# Nanobody mutations against a Rhodococcus STAS domain protein

The surface this nanobody covers is a patch of β-strands and neighboring loops on a STAS domain-containing protein from Rhodococcus, with hydrophobic and charged side chains lying close together. All structures and effects here are computed, and none has been checked by experiment.

Target: MTVSDFTDVRSTAPARRHSIGIESYSPDLTVVRAVGELDMSARADLVNALDGALRGNAVVLLDLSAVDFMYSGAASVIVDAVERSDGRVEVFAPTRPARRVLDAVGASFIGEDPSAR

Starting nanobody: QVQLVESGGGLVQPGGSLRLSCAASGFTSNIYMMGWYRQAPGKQRELVARFLPVGLTDYADSVKGRFTISGDNAKNTVYLQMNSLKPEDTAVYYCNAKRWSRRGGVTKEDYWGQGTQVTVSS

Numbering is sequential along each chain, with no antibody scheme. Mutations are always in the binder. Each mutant is built on and compared with the current lead, initially the starting nanobody.

## K98E, K108N

The K98E, K108N mutant is predicted to bind much more weakly. In the lead, CDR3 Lys98 forms a salt bridge with target Glu90, and Lys108 rests on target Gly87. The mutant has no reliable pose, but a glutamate facing Glu90 would plausibly be repelled.

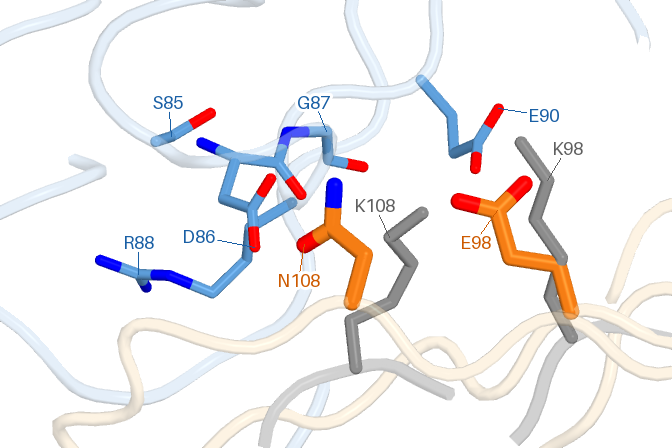
K98E and K108N overlaid on the lead's pose near target Gly87 and Glu90, with old side chains gray, new ones orange and target residues blue. In every panel, a dashed line is a polar contact in that particular model; some don't hold up in repeat predictions, and the text doesn't count them.

## V54K, V106S, K108Q

With V54K, V106S and K108Q, predicted affinity is essentially unchanged. Lys54 and Ser106 keep their predecessors' contacts with target Tyr25 and Asn57, respectively, while Gln108 only grazes target Asp86. These sites seem to tolerate polar side chains at this stage. The lead stays.

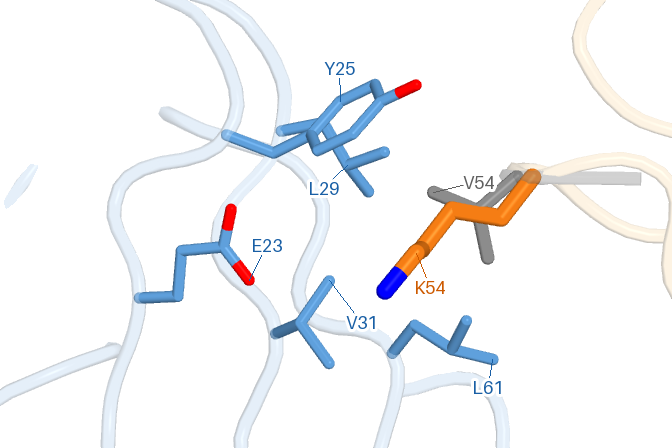
V54K beside target Tyr25, Leu29 and Leu61.

## R102K, K108N

Combining R102K with K108N makes the modelled interaction much weaker. The lead's Arg102 pairs with target Asp28, and Lys108 touches target Gly87. Lysine preserves the charge at 102, yet the mutant cannot be placed reliably. K108N, shared with the first mutant, is a possible culprit.

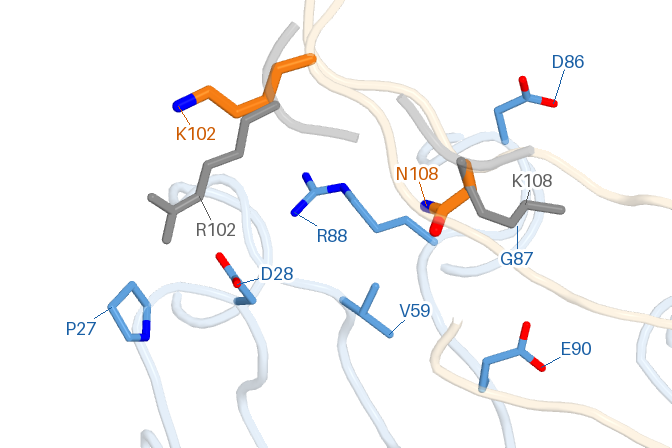
R102K and K108N overlaid on the lead's pose near target Asp28 and Gly87.

## N30Y, Y32F, R50I

Predicted affinity decreases with N30Y, Y32F and R50I. The lead's Asn30 hardly reaches target Asp28, but Tyr32 hydrogen-bonds to target Glu90 and Arg50 forms a salt bridge with it. Phenylalanine and isoleucine can make neither bond, which may explain why no clear pose emerges.

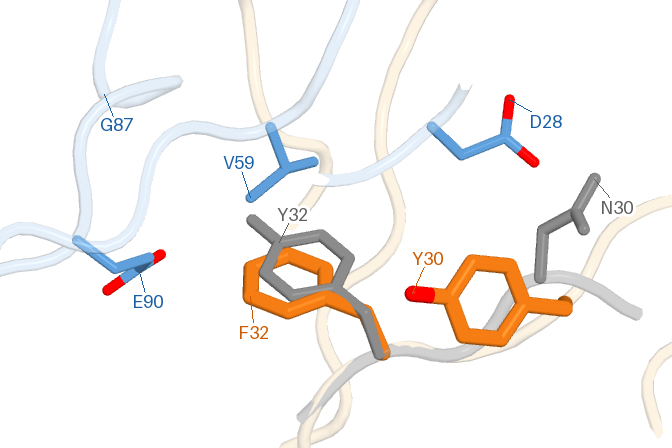
N30Y and Y32F overlaid on the lead's pose near target Asp28, Val59 and Glu90.

## L52D, Y59E

L52D with Y59E weakens the modelled interaction. In CDR2, Leu52 lies against target Phe92, while Tyr59 just brushes target Arg99. The mutant's placement is uncertain, but a carboxylate is probably a poor substitute for leucine against an aromatic ring.

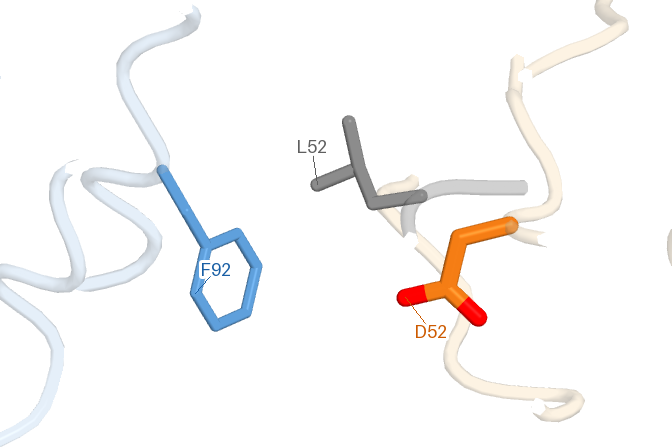
L52D overlaid on the lead's pose beside target Phe92.

## Y32F, L56F

The Y32F, L56F pair is predicted to bind far more weakly. Binder position 32 loses the hydroxyl that bonds to target Glu90, and a bulkier ring replaces Leu56 against target Phe92. With no trustworthy pose, either could be responsible.

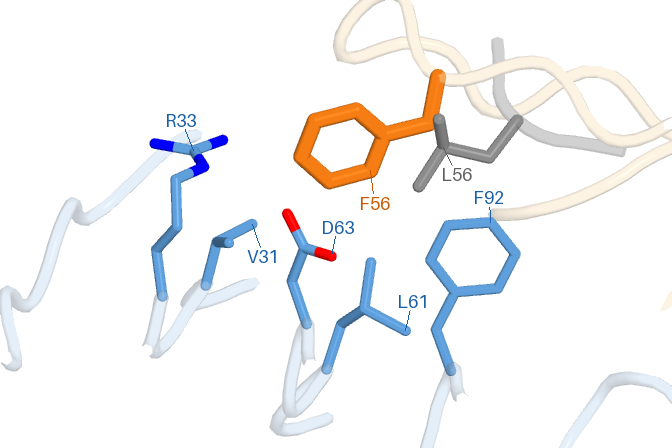
L56F near target Leu61, Asp63 and Phe92.

## P53I, W100R

P53I and W100R together lower predicted affinity. The lead's Pro53 touches target Leu29, while Trp100 covers target Asp28 and Val59 and hydrogen-bonds to the Asn57 backbone. Arginine may cover Val59 poorly, though the mutant's pose is too uncertain to tell.

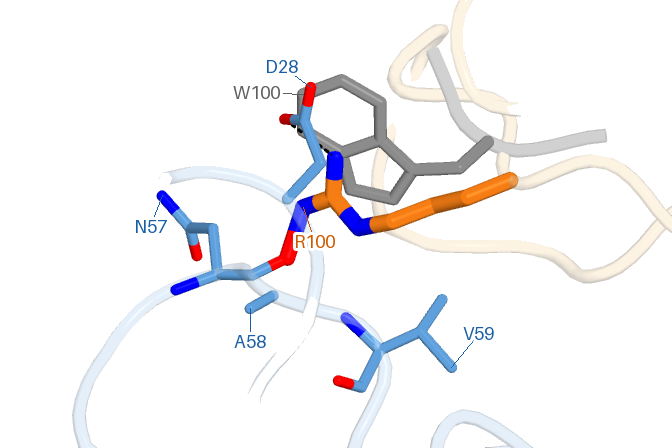
W100R near target Asp28, Asn57 and Val59.

## W100F, R103S

The W100F, R103S mutant is predicted to bind more tightly and becomes the current lead. Phe100 still covers target Asp28 and Val59, so tryptophan's lost hydrogen bond appears dispensable. Binder position 103 makes no stable contact before or after. Elsewhere, binder Asp61 gains a salt bridge with target Arg99, though binder Lys64 also brings a like charge near it.

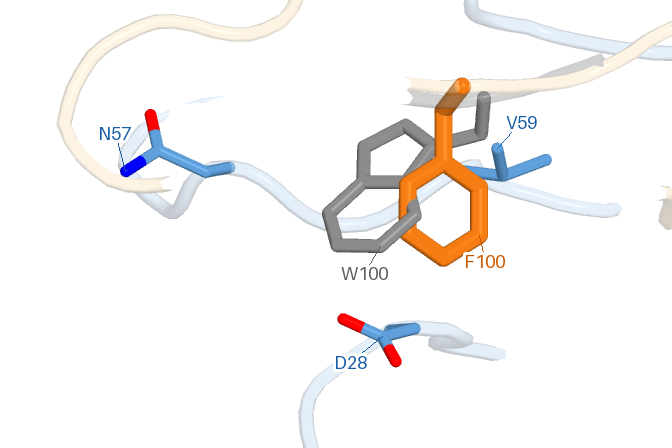
W100F beside target Asp28, Asn57 and Val59.

## D58L, G104T, D110Y

With D58L, G104T and D110Y, the modelled interaction gets weaker. Leu58 keeps aspartate's contact with target Phe92 and adds Pro94, Tyr110 reaches target Pro114, and position 104 loses a faint touch on target Asn57. The binder also shifts, losing its Asp61 bridge to target Arg99 and its Arg50 bond to the target's Val91 backbone. These losses may outweigh the new packing.

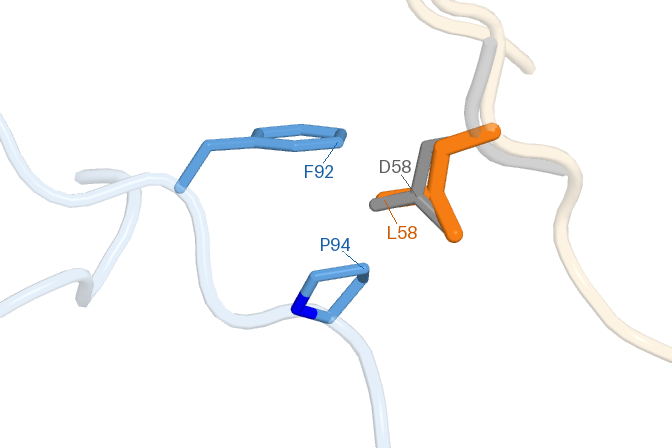
D58L near target Phe92 and Pro94, with the old binder overlaid on the new pose.

## P53V, R102L

Predicted affinity increases sharply with P53V and R102L, making this the current lead. The binder repositions: Val53 trades proline's contact with target Leu29 for packing and a backbone hydrogen bond with target Tyr25. Replacing proline frees a backbone NH, which may enable that bond. Leu102 rests on target Asp28, whereas Arg102 no longer had a stable partner. Binder Asn30 also gains a hydrogen bond to Asp28, and binder Met33 meets target Ile110.

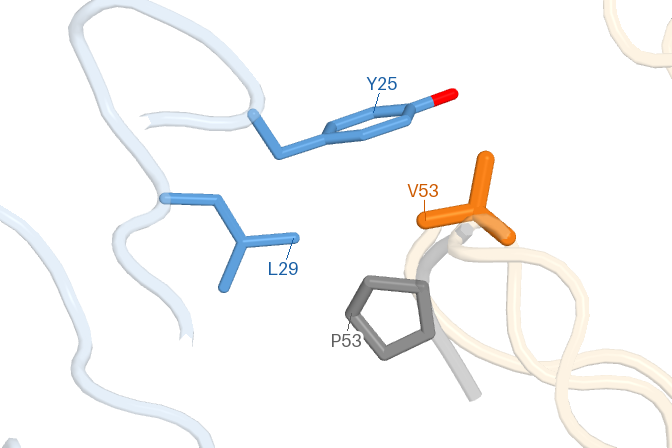
P53V beside target Tyr25 and Leu29.

## Y32L, R50V, E109Y

Y32L, R50V and E109Y strengthen the modelled interaction, and all are carried into the lead. Leu32 keeps tyrosine's contact with target Glu90 and adds Leu29, plausibly a good hydrophobic match. Val50 gives up arginine's contact with target Ile110 and only skims Phe92, while position 109 still has no stable partner. Binder Asp58 gains a salt bridge with target Arg99.

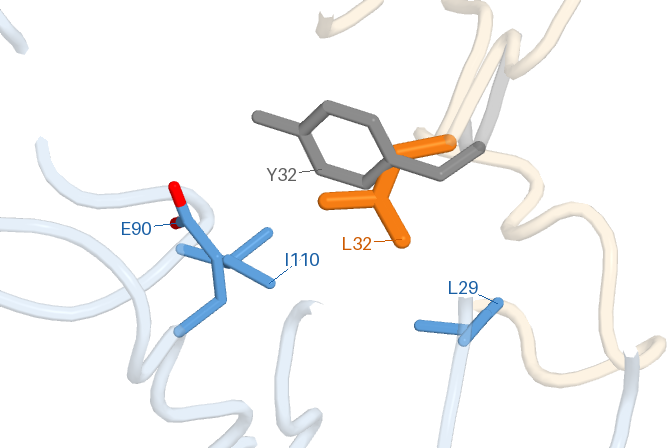
Y32L among target Leu29, Glu90 and Ile110.

## L32R, L52D

L32R plus L52D is predicted to bind much more weakly. The lead's Leu32 touches target Leu29 and Glu90, and Leu52 now nestles among target Leu61, Phe92 and Ile110. No dependable pose results, perhaps because burying charges there is costly.

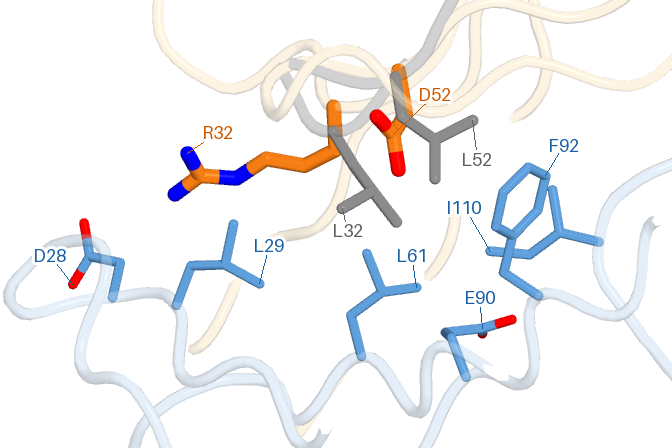
L32R and L52D near target Leu29, Leu61, Glu90, Phe92 and Ile110.

## L32F, V53I

Predicted affinity falls with L32F and V53I. Ile53 retains valine's packing and backbone bond with target Tyr25. Phe32 keeps target Glu90 but loses Leu29, suggesting that a flat ring fits less well than leucine.

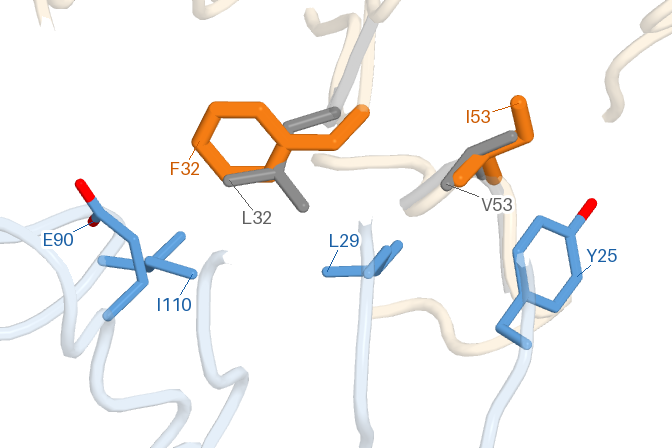
L32F and V53I near target Tyr25, Leu29 and Glu90.

## L32N, L52E, D58I

The modelled interaction gets much weaker with L32N, L52E and D58I. Polar groups replace the leucines facing target Leu29 and Phe92, and isoleucine cannot reproduce Asp58's salt bridge with target Arg99. Any of these might contribute, as the mutant has no well-defined pose.

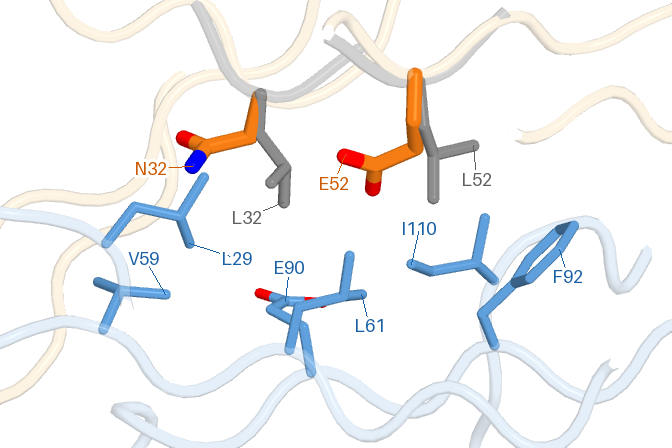
L32N and L52E overlaid on the lead's pose near target Leu29, Leu61 and Phe92.

## L32K, F100V

L32K with F100V causes a large drop in predicted affinity. Lys32 leaves target Leu29 and Glu90 for Val59, forming no salt bridge. The smaller Val100 keeps target Val59 but misses Asp28, which also loses binder Leu102 and its hydrogen bond with binder Asn30. This edge of the interface appears to loosen.

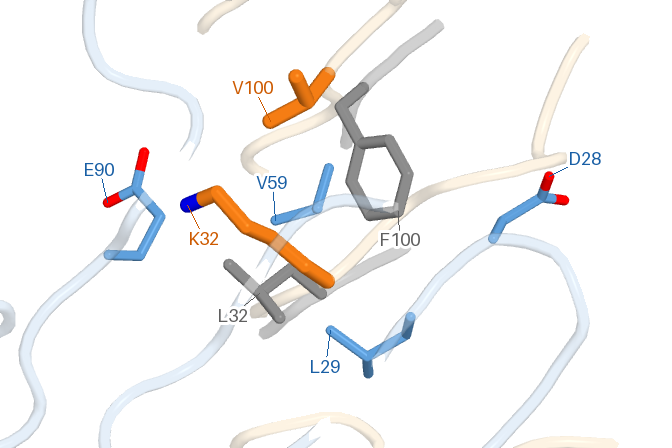
L32K and F100V near target Asp28, Leu29, Val59 and Glu90.

## D58G, K108N

The D58G, K108N mutant is predicted to bind more weakly. Gly58 scarcely contacts target Phe92 and Pro94 and cannot pair with Arg99. Asn108 keeps the hydrogen bond to the target's Gly87 backbone but loses the packing there and the salt bridge Lys108 now makes with target Glu90. The missing charge pairs are a likely cause.

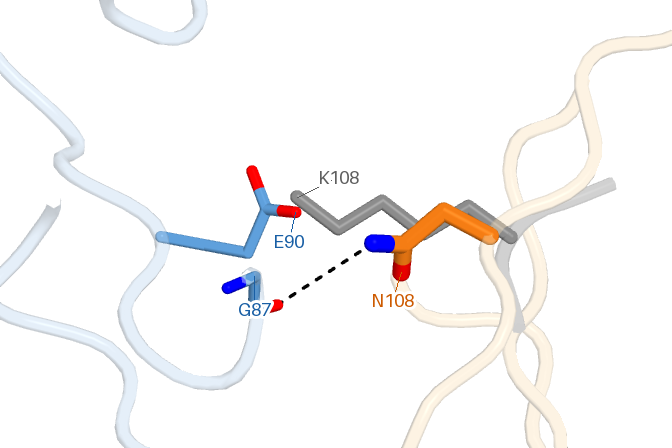
K108N beside target Gly87 and Glu90.

## D58L, K108N

D58L with K108N sharply decreases predicted affinity. Leu58 contacts target Phe92, Pro94 and Gly111, and Asn108 hydrogen-bonds to target Glu90 instead of Gly87. Both salt bridges disappear again, and binder Asn30 loses target Asp28. With K108N common to both mutants, leucine fares worse than glycine at 58, so extra packing seems no substitute for the charge.

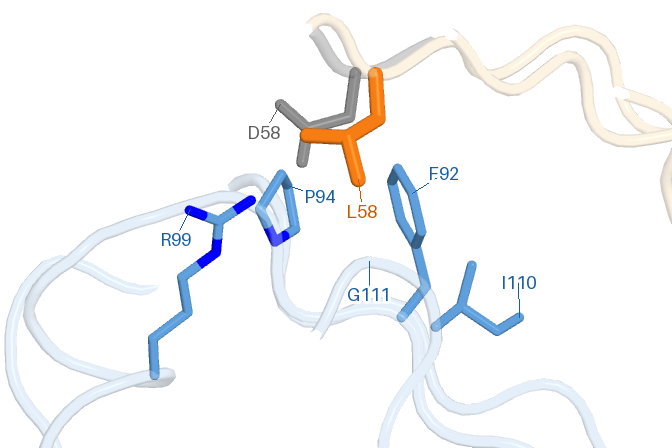
D58L near target Phe92, Pro94, Arg99 and Gly111.

## V54R, F100Y

V54R and F100Y leave the modelled interaction far weaker. Arg54 gains a salt bridge with target Glu23 and keeps Tyr25, but loses valine's contact with Leu61. Tyr100 holds target Val59 without Asp28, and binder Val53 loses its backbone bond to Tyr25. The new bridge apparently cannot offset these losses.

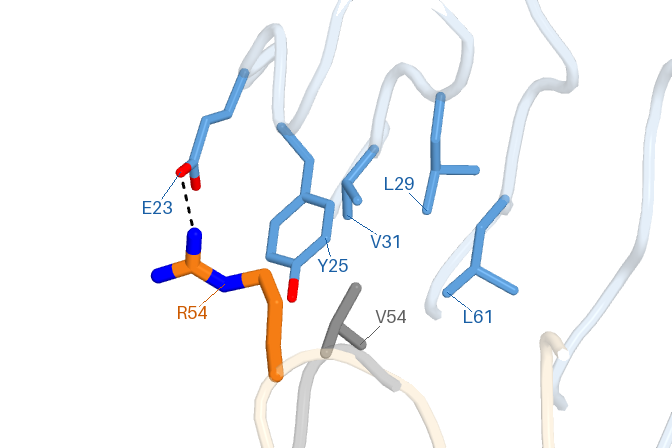
V54R near target Glu23, Tyr25 and Leu61.

## M33I, L52K

With M33I and L52K, the binder is predicted to bind far more weakly. The lead's Met33 and Leu52 both touch target Ile110, and the mutant's placement is unresolved. Lysine, like the acids tried at 52, probably suits this hydrophobic patch poorly.

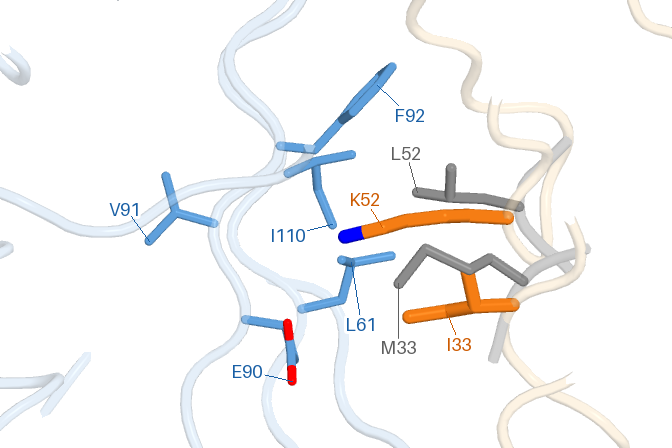
M33I and L52K near target Leu61, Phe92 and Ile110.

## The resulting design

The best design overall carries Y32L, R50V, P53V, W100F, R102L, R103S and E109Y. It is predicted to bind much more tightly than the start, with a confidently modelled interface.

Final nanobody: QVQLVESGGGLVQPGGSLRLSCAASGFTSNILMMGWYRQAPGKQRELVAVFLVVGLTDYADSVKGRFTISGDNAKNTVYLQMNSLKPEDTAVYYCNAKRFSLSGGVTKYDYWGQGTQVTVSS

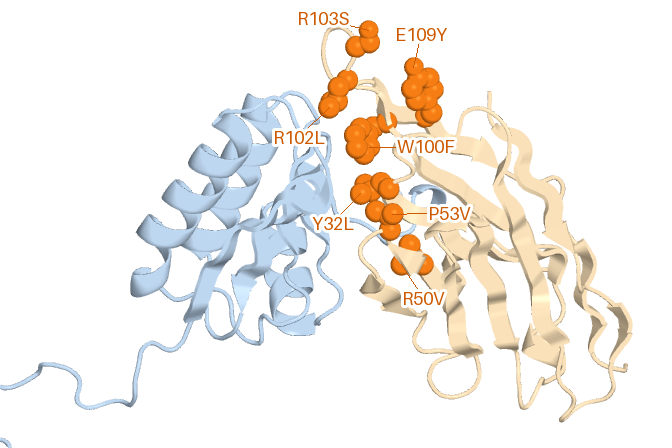
The whole final complex, with the target pale blue, the binder pale orange and side chains that differ from the start as orange spheres.

## What this target wants from a binder

Mutations arrived in groups, so individual preferences are inferences. The predictions favor a hydrophobic center, with binder Leu52 against target Leu61, Phe92 and Ile110, flanked by binder Met33, Val54 and Leu56. They also favor leucine at binder position 32 for target Leu29, and valine at 53, whose backbone bonds to target Tyr25.

At the rim, the favored binder keeps Phe100 over target Asp28 and Val59, with Leu102 and a hydrogen bond from Asn30 also engaging Asp28. Binder Asp58, Asp61 and Lys108 supply opposite charges for target Arg99, Arg96 and Glu90, respectively.

The predictions argue against charge at binder position 52, polar or aromatic replacements for Leu32, an acid at 98, asparagine at 108, and trading away Asp58 or Phe100. A new contact is not favored when it costs established packing or charge pairs.